Side-chain swaps in a minibinder against an Actinomycetes response regulatory domain

The target is a response regulatory domain-containing protein from Actinomycetes.

Target sequence: MSASVLIVEDDVQIARALLVNLRARGYRTLHAATGVQCLQLAADEHPDVVLLDLGLPDLEGGEVIDGIRGWSTMPIIVVSARHDSHSKVDALDRGADDFVTKPFAMDELLARLRAALRRALPDPRHAVVETSDGRLRVIPQGIVRRFQSQPRAD

Starting binder sequence: MPFAGIDIENLDEEELREALMALSDAHFQGQLMFGPLDSSEILELFERALDENNTKEEKEEIWRQILERMEERKGEPAMRKFLEMLERQ

Modelled complex:
């Protein structure tokens, strides 16, 4: 119910509409208008899924995907206004988990978000640990290995 | 409003919230299909209507305001196309 979505979209009206509609379904939302802001928020806030528009003003979408994949397997759903199958293949090859072409219905996006969240199982390079206050947390590989049991769920 | 197709006064609060969400979903899709609806006031109204602290009566009034704002702007090509899409639903 309280999964967080990082919306990466430079069009303020589209970003706000996404925010309103996702919040109505109980998602927490973060917004980045640029690729640099996306990378900062992903690292600082650890969203459960990234919704990434490729048409960013500062970085190529592939650079943003690479920047996240350097340290995280968090789900990335790419959103694009086109049409170009090469852009789709490139995004998926660089590590995006899904690709959605505009225009799309909100029901389609919600289904893809749910699917992405179901597939976001704990990465052995990042472990889920329970802190003393009872919260679950994903922590980086170098800290995590002292606590990790060894199941893989891919 | 006749193109809304819903008699909101006969809905309970959960049904009214669902109708507001459906209208918000359609509005989002319209922005993707027809371009920006230039809708900051309309988005503010949706955000208020979907706030869990609002009463049913407040949601009903916001529903009417949303439709009124959309109708006022039907001269804009993107809004006209969006309203035509709603009428088919």
């Amino acid at each position: 119910m309280s999964a967080s979505v990082l919306i990466v979209e430079d069009d303020v009206q589209i970003a706000r509409a996404l925010l309103v509609n996702l919040r109505a379904r109980g998602y927490r939302t973060l917004h980045a208008a640029t690729g640099v802001q996306c990378l900062q928020l992903a690292a600082d806030e650890h969203p459960d899924v990234v919704l990434l528009d490729l048409g960013l003003p500062d970085l190529e979408g592939g650079e943003v995907i690479d920047g996240i994949r350097g340290w995280s397997t968090m789900p990335i759903i790419v959103v694009s206004a086109r049409h170009d199958s090469h852009s789709k293949v490139d995004a998926l090859d660089r590590g995006a988990d899904d690709f959605v072409t505009k225009p799309f219905a909100m029901d389609e996006l919600l289904a893809r978000l749910r699917a992405a969240l179901r597939r976001a199982l704990p990465d052995p390079r990042h472990a889920v640990v329970e802190t003393s206050d009872g919260r679950l947390r994903v922590i980086p590989q170098g800290i995590v290995r002292r606590f990790q049991s060894q199941p893989r769920a891919d | 409003m006749p193109f809304a197709g819903i008699d909101i006064e006969n809905l309970d609060e959960e049904e009214l919230r669902e109708a507001l969400m459906a209208l918000s979903d359609a509005h989002f899709q319209g922005q993707l299909m027809f371009g920006p609806l230039d809708s900051s006031e309309i988005l503010e109204l949706f955000e208020r209507a979907l706030d869990e602290n609002n009463t049913k009566e407040e949601k009903e009034e916001i529903w009417r305001q949303i439709l009124e704002r959309m109708e006022e702007r039907k001269g804009e090509p993107a809004m006209r196309k969006f309203l035509e899409m709603l009428e088919r639903q």

All structures and binding effects described here are computed predictions, not measurements.

The first variant, M21D + E44K + F46I, is predicted to impair binding severely. In the starting binder, Met21 on helix 1 rests against target Arg25, while Glu44 and Phe46 on helix 2 only graze target Arg16 and Val20. The variant cannot be placed reliably on the target, so its contacts are unknown and no single swap can be blamed. The starting sequence remains the working design.

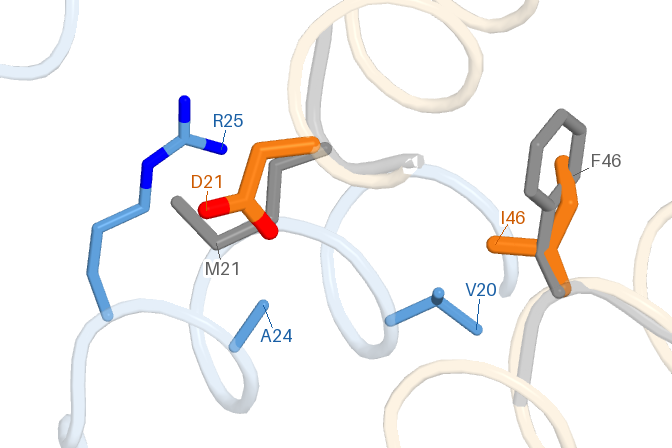
M21D and F46I, overlaid on the earlier pose near target Val20, Ala24 and Arg25, with old side chains in gray, new ones in orange and target residues in blue. Dashes in these pictures mark polar contacts in a single prediction; a bond that most other predictions lack is treated as absent in the text.

Different swaps at the same positions, M21I + E44Y + F46R, are also predicted to diminish binding greatly. Again no dependable complex emerges. Both variants remove an acid near target Arg16 and an aromatic ring near target Val20, but neither separates these changes from the one at binder position 21.

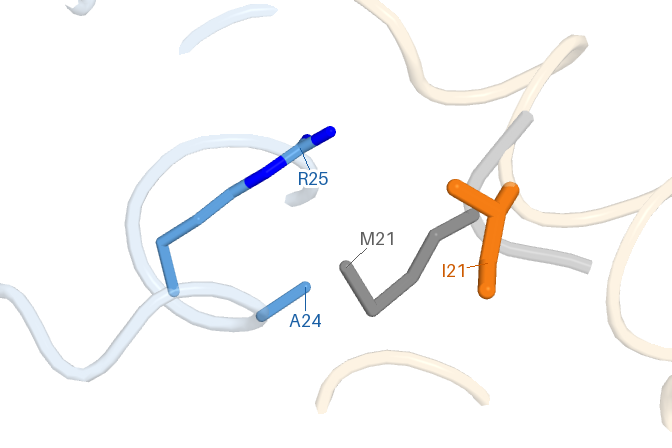
M21I, overlaid on the earlier pose beside target Ala24 and Arg25.

On its own, E44N is predicted to impair binding sharply. The binder again lacks a credible placement, which the faint contact between its Glu44 and target Arg16 does not explain. The negative charge may attract that arginine from a distance, or glutamate may support helix 2 better than asparagine does. Losing Glu44 could also have contributed to both earlier results.

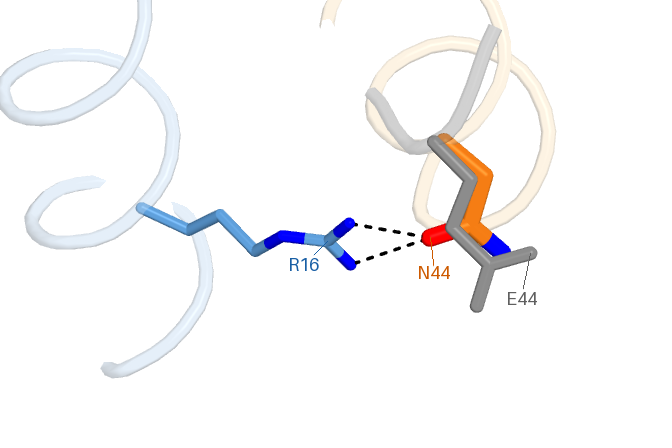
E44N beside target Arg16.

D25S is predicted to improve binding. Binder Asp25 forms a salt bridge with target Arg25 and touches Met106, but it also lies close to the like charge of target Asp107. Serine keeps the Met106 contact and hydrogen-bonds to target Arg25 and Asn21, with a backbone hydrogen bond to Asn21 as well. A small, neutral hydroxyl appears to suit a spot flanked by both charges better than a carboxylate does. This variant becomes the working design.

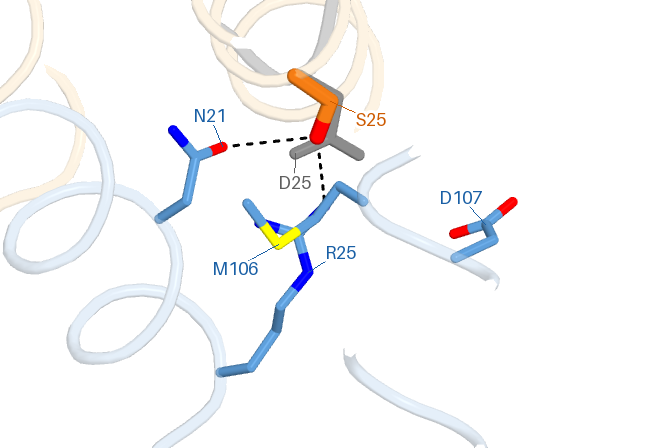
D25S among target Asn21, Arg25, Met106 and Asp107.

For S25D + S40D, the prediction is that binding diminishes greatly. Binder Asp25 regains its salt bridge to target Arg25 but gives up the hydrogen bonds to Asn21, and binder Gln29 and Gln31 lose contact with target Phe104 and Ile14, respectively. Binder Asp40 skims target Gln13 and Arg16 just as serine did. The result fits a preference for Ser25, although the second swap may contribute.

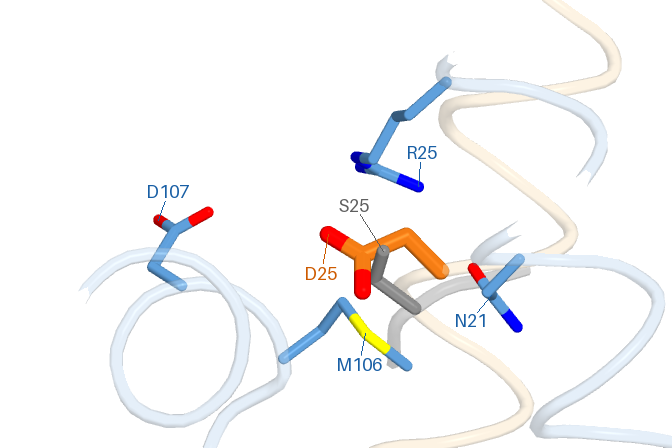
S25D with target Asn21, Arg25, Met106 and Asp107.

F28M is predicted to impair binding heavily. Binder Phe28 sits in a hydrophobic patch formed by target Ala17, Leu18, Phe104 and Met106, and with methionine there the complex cannot be modelled with confidence. Hydrophobicity alone seems insufficient, perhaps because a slender, flexible chain fills the space poorly.

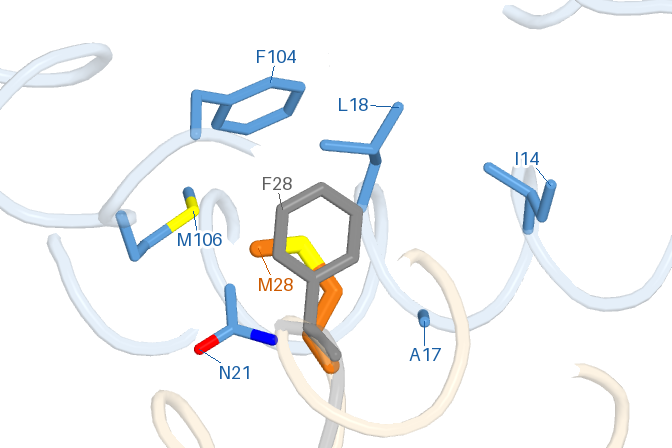
F28M amid target Ile14, Ala17, Leu18, Asn21, Phe104 and Met106.

Shortening a side chain with Q31N is predicted to diminish binding substantially. Binder Gln31 lies against target Ile14, which asparagine, one methylene shorter, hardly reaches. Binder Ser25 also loses a hydrogen bond to target Asn21, and binder Gln29 leaves target Phe104. Position 31 may need more nonpolar surface than asparagine offers.

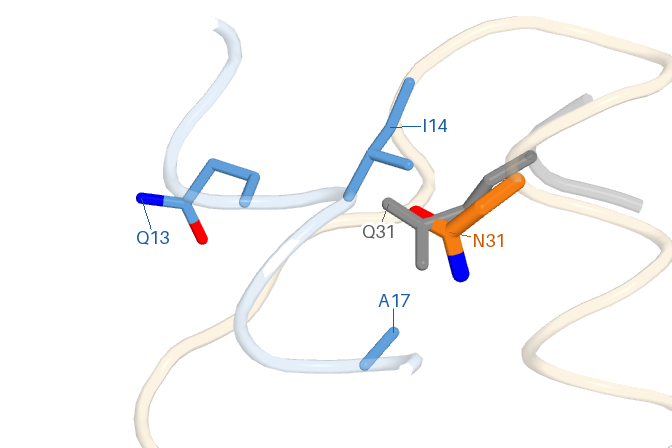
Q31N near target Gln13, Ile14 and Ala17.

The swap F28W is predicted to impair binding by a wide margin. Tryptophan keeps the phenylalanine's partners, adds target Ile14 and hydrogen-bonds to the backbone of target Phe104, while binder helix 2 gains contacts with target Leu19 and Val20. However, binder Ser25 loses hydrogen bonds to target Asn21 and Arg25, along with its contact with Met106. The larger ring may displace helix 1, at a cost the added contacts do not repay.

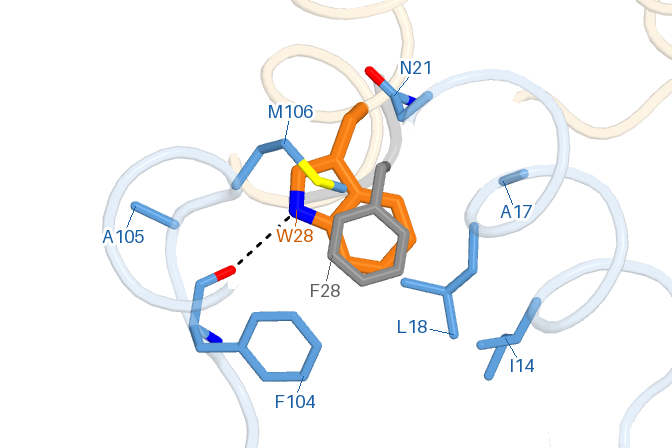
F28W amid target Ile14, Ala17, Leu18, Asn21, Phe104, Ala105 and Met106.

Together, Q29I + L32I + S40Y are predicted to diminish binding markedly. Binder Ile29 keeps target Phe104 but loses Ala105. Binder Ile32 still meets the target loop at Lys102, Pro103 and Phe104, yet misses Ile14, which binder Gln31 also releases. Binder Tyr40 makes fuller contact with target Gln13 and Arg16 than serine did. Poorer coverage of Ile14 is a plausible cause, though the swaps are not separated.

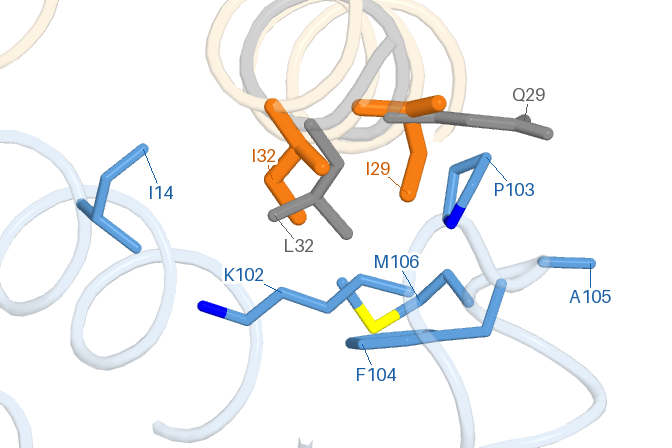
L32I and Q29I against target Ile14 and the stretch from Lys102 to Met106.

The pair M21L + Q31L is predicted to boost binding. Binder Leu21 stays against target Arg25 but drops the methionine's contact with Ala24, and binder Leu31 trades target Ile14 for light contact with Gln13 and Ala17. Binder Ser39 and Ser40 gain backbone hydrogen bonds to target Gln13, while binder Ser25 loses a hydrogen bond to target Asn21 and binder Gln29 loses target Phe104. These mixed changes do not clearly explain the gain, although leucine's nonpolar, helix-favoring character may help. Both swaps enter the working design.

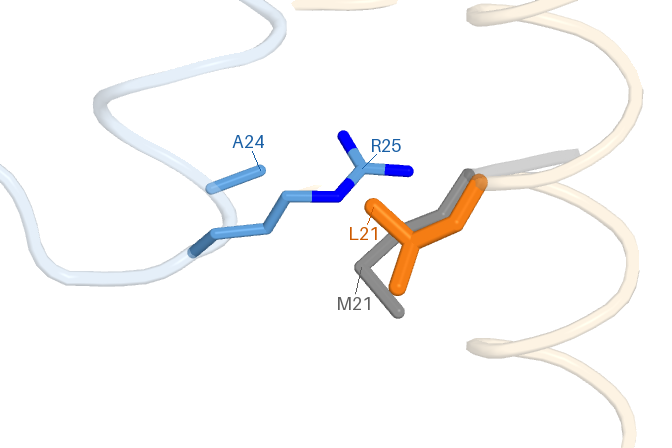
M21L beside target Ala24 and Arg25.

L37M + L50F + A78N is predicted to improve binding. Binder Leu50 touches target Ala24, whereas the broader phenylalanine covers both Val20 and Ala24, a good match for these small nonpolar side chains. In the binder's loop, Met37 forms a backbone hydrogen bond to target Gln13, which Leu37 only brushed, and the bonds from Ser39 and Ser40 disappear. Binder Leu31 also settles against that glutamine. Binder position 78, on helix 4, has no lasting target contact before or after. The credit cannot be divided, and all three swaps are carried forward.

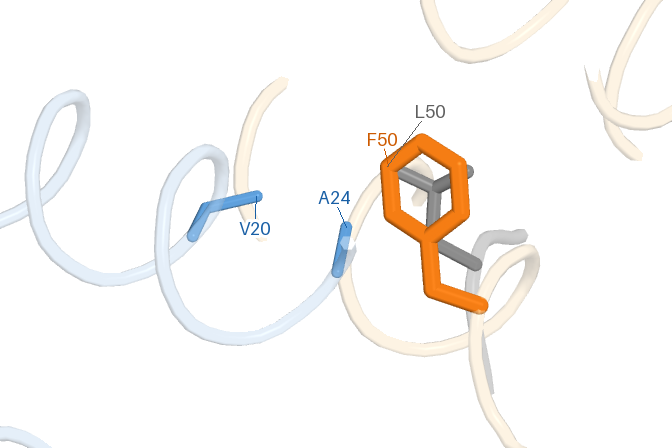
L50F over target Val20 and Ala24.

With F28K + L32N + E44R, binding is predicted to be severely impaired. No trustworthy placement is found. The variant puts a charge and an amide where binder Phe28 and Leu32 covered largely hydrophobic target surface, and it reverses the binder's charge near target Arg16. Any of these could be damaging.

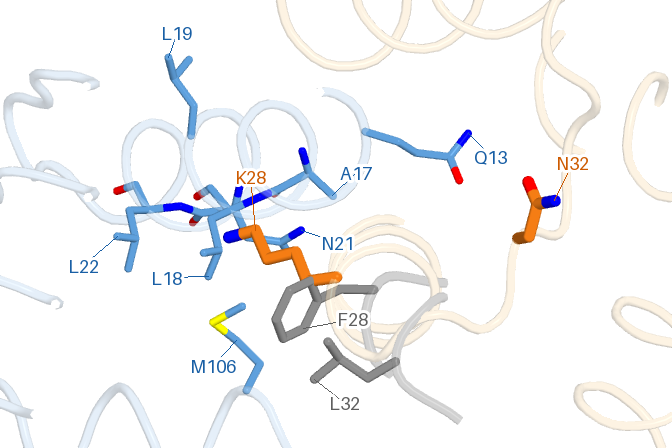
F28K and L32N, overlaid on the earlier pose near target Gln13, Ala17, Leu18, Asn21 and Met106.

F28L is predicted to leave binding essentially unchanged. Leucine retains target Ala17 and Leu18 but does not reach Phe104 or Met106, and binder Gln29 loses target Ala105. An aromatic ring is therefore not essential here, at least in this working design. Leucine's compact, branched shape may fit better than methionine's, though methionine was tried in an earlier background. The working design keeps Phe28.

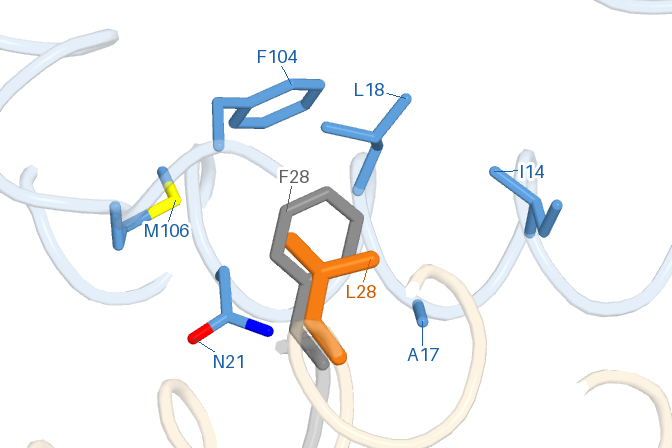
F28L amid target Ile14, Ala17, Leu18, Asn21, Phe104 and Met106.

The combination F28E + L31H is predicted to diminish binding drastically. Binder Phe28 fills the hydrophobic patch and Leu31 now lies against target Gln13 and Ile14, but the variant yields no reliable complex. Burying a carboxylate among nonpolar residues is probably costly, and the histidine's share is unknown.

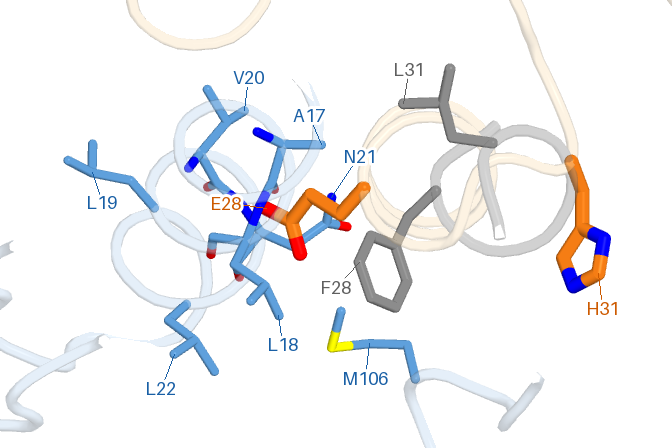
F28E and L31H, overlaid on the earlier pose near target Ala17, Leu18, Val20, Asn21 and Met106.

S39A + F50K is predicted to impair binding strongly. The binder's position on the target becomes uncertain. Since binder Ser39 only skims target Gln13, the likelier cause is replacing the ring over target Val20 and Ala24 with a positive charge, on a helix already rich in arginines. Neither swap is tested alone.

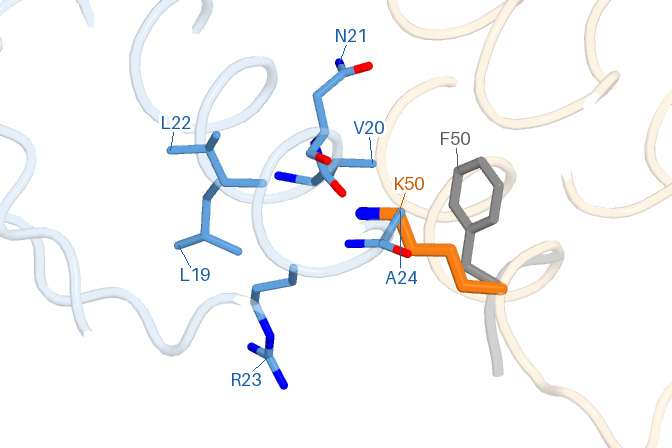
F50K, overlaid on the earlier pose along target Leu19 to Ala24.

For L21M + F28L + S40D, binding is predicted to stay about the same. Binder Met21 recovers target Ala24, and binder Ser25 regains a hydrogen bond to target Asn21. Binder Leu28 again reaches only target Ala17 and Leu18, binder Gln29 loses target Ala105, and binder Asp40 stays at the margin near target Gln13 and Arg16. The tolerance of Asp40 here suggests that Asp25 caused the earlier loss with S25D + S40D. These swaps are not kept.

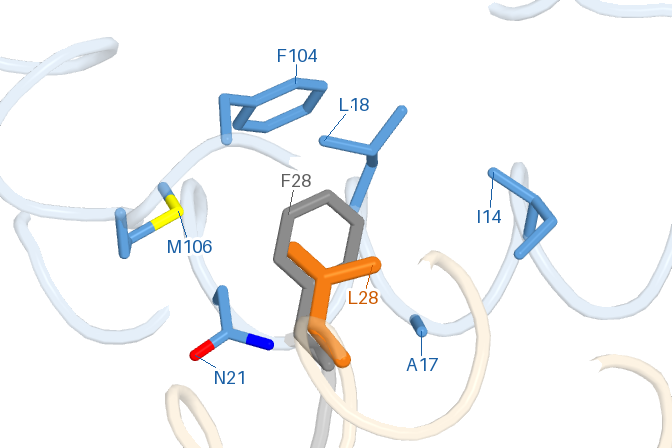
F28L, from the three-swap variant, with target Ile14, Ala17, Leu18, Asn21, Phe104 and Met106.

The best design overall carries M21L + D25S + Q31L + L37M + L50F + A78N. Its interface is modelled with confidence, and its binding is predicted to be greatly improved over the start.

Final binder sequence: MPFAGIDIENLDEEELREALLALSSAHFQGLLMFGPMDSSEILELFERAFDENNTKEEKEEIWRQILERMEERKGEPNMRKFLEMLERQ

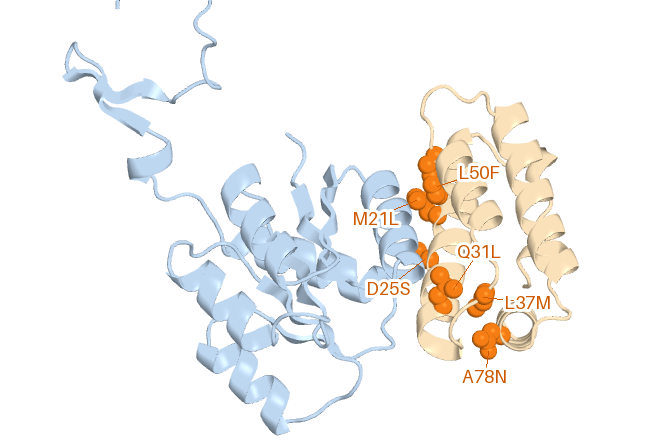
The final complex, with the target in pale blue, the binder in pale orange and side chains that differ from the start as orange spheres.

The predictions favor a binder that covers the target's hydrophobic surface with well-fitting side chains. On binder helix 1, position 28 takes phenylalanine or leucine against target Ala17 and Leu18, and Leu32 bridges target Ile14 and the loop from Lys102 to Phe104. Leucine suits binder position 31 beside target Gln13 and Ile14, and leucine or methionine suits position 21 against target Arg25. Binder position 25 favors a small, neutral hydrogen-bonding residue, and this serine is the only gain isolated by a single swap. On helix 2, the favored design has Phe50 over target Val20 and Ala24, and retains Glu44 near target Arg16.

Other binder contacts are retained but untested: Arg17 and Ser24 hydrogen-bond to the target's Ala24 backbone and Asn21, respectively, Met33 meets target Pro103, Leu43 lies against target Arg16 and Ala17, and Glu47 forms a salt bridge with target Arg16. The predictions disfavor methionine or tryptophan at binder position 28, asparagine at 31, aspartate at 25 and the loss of Glu44. Charges at 28 or 50 also look unfavorable, although they appear only alongside other swaps.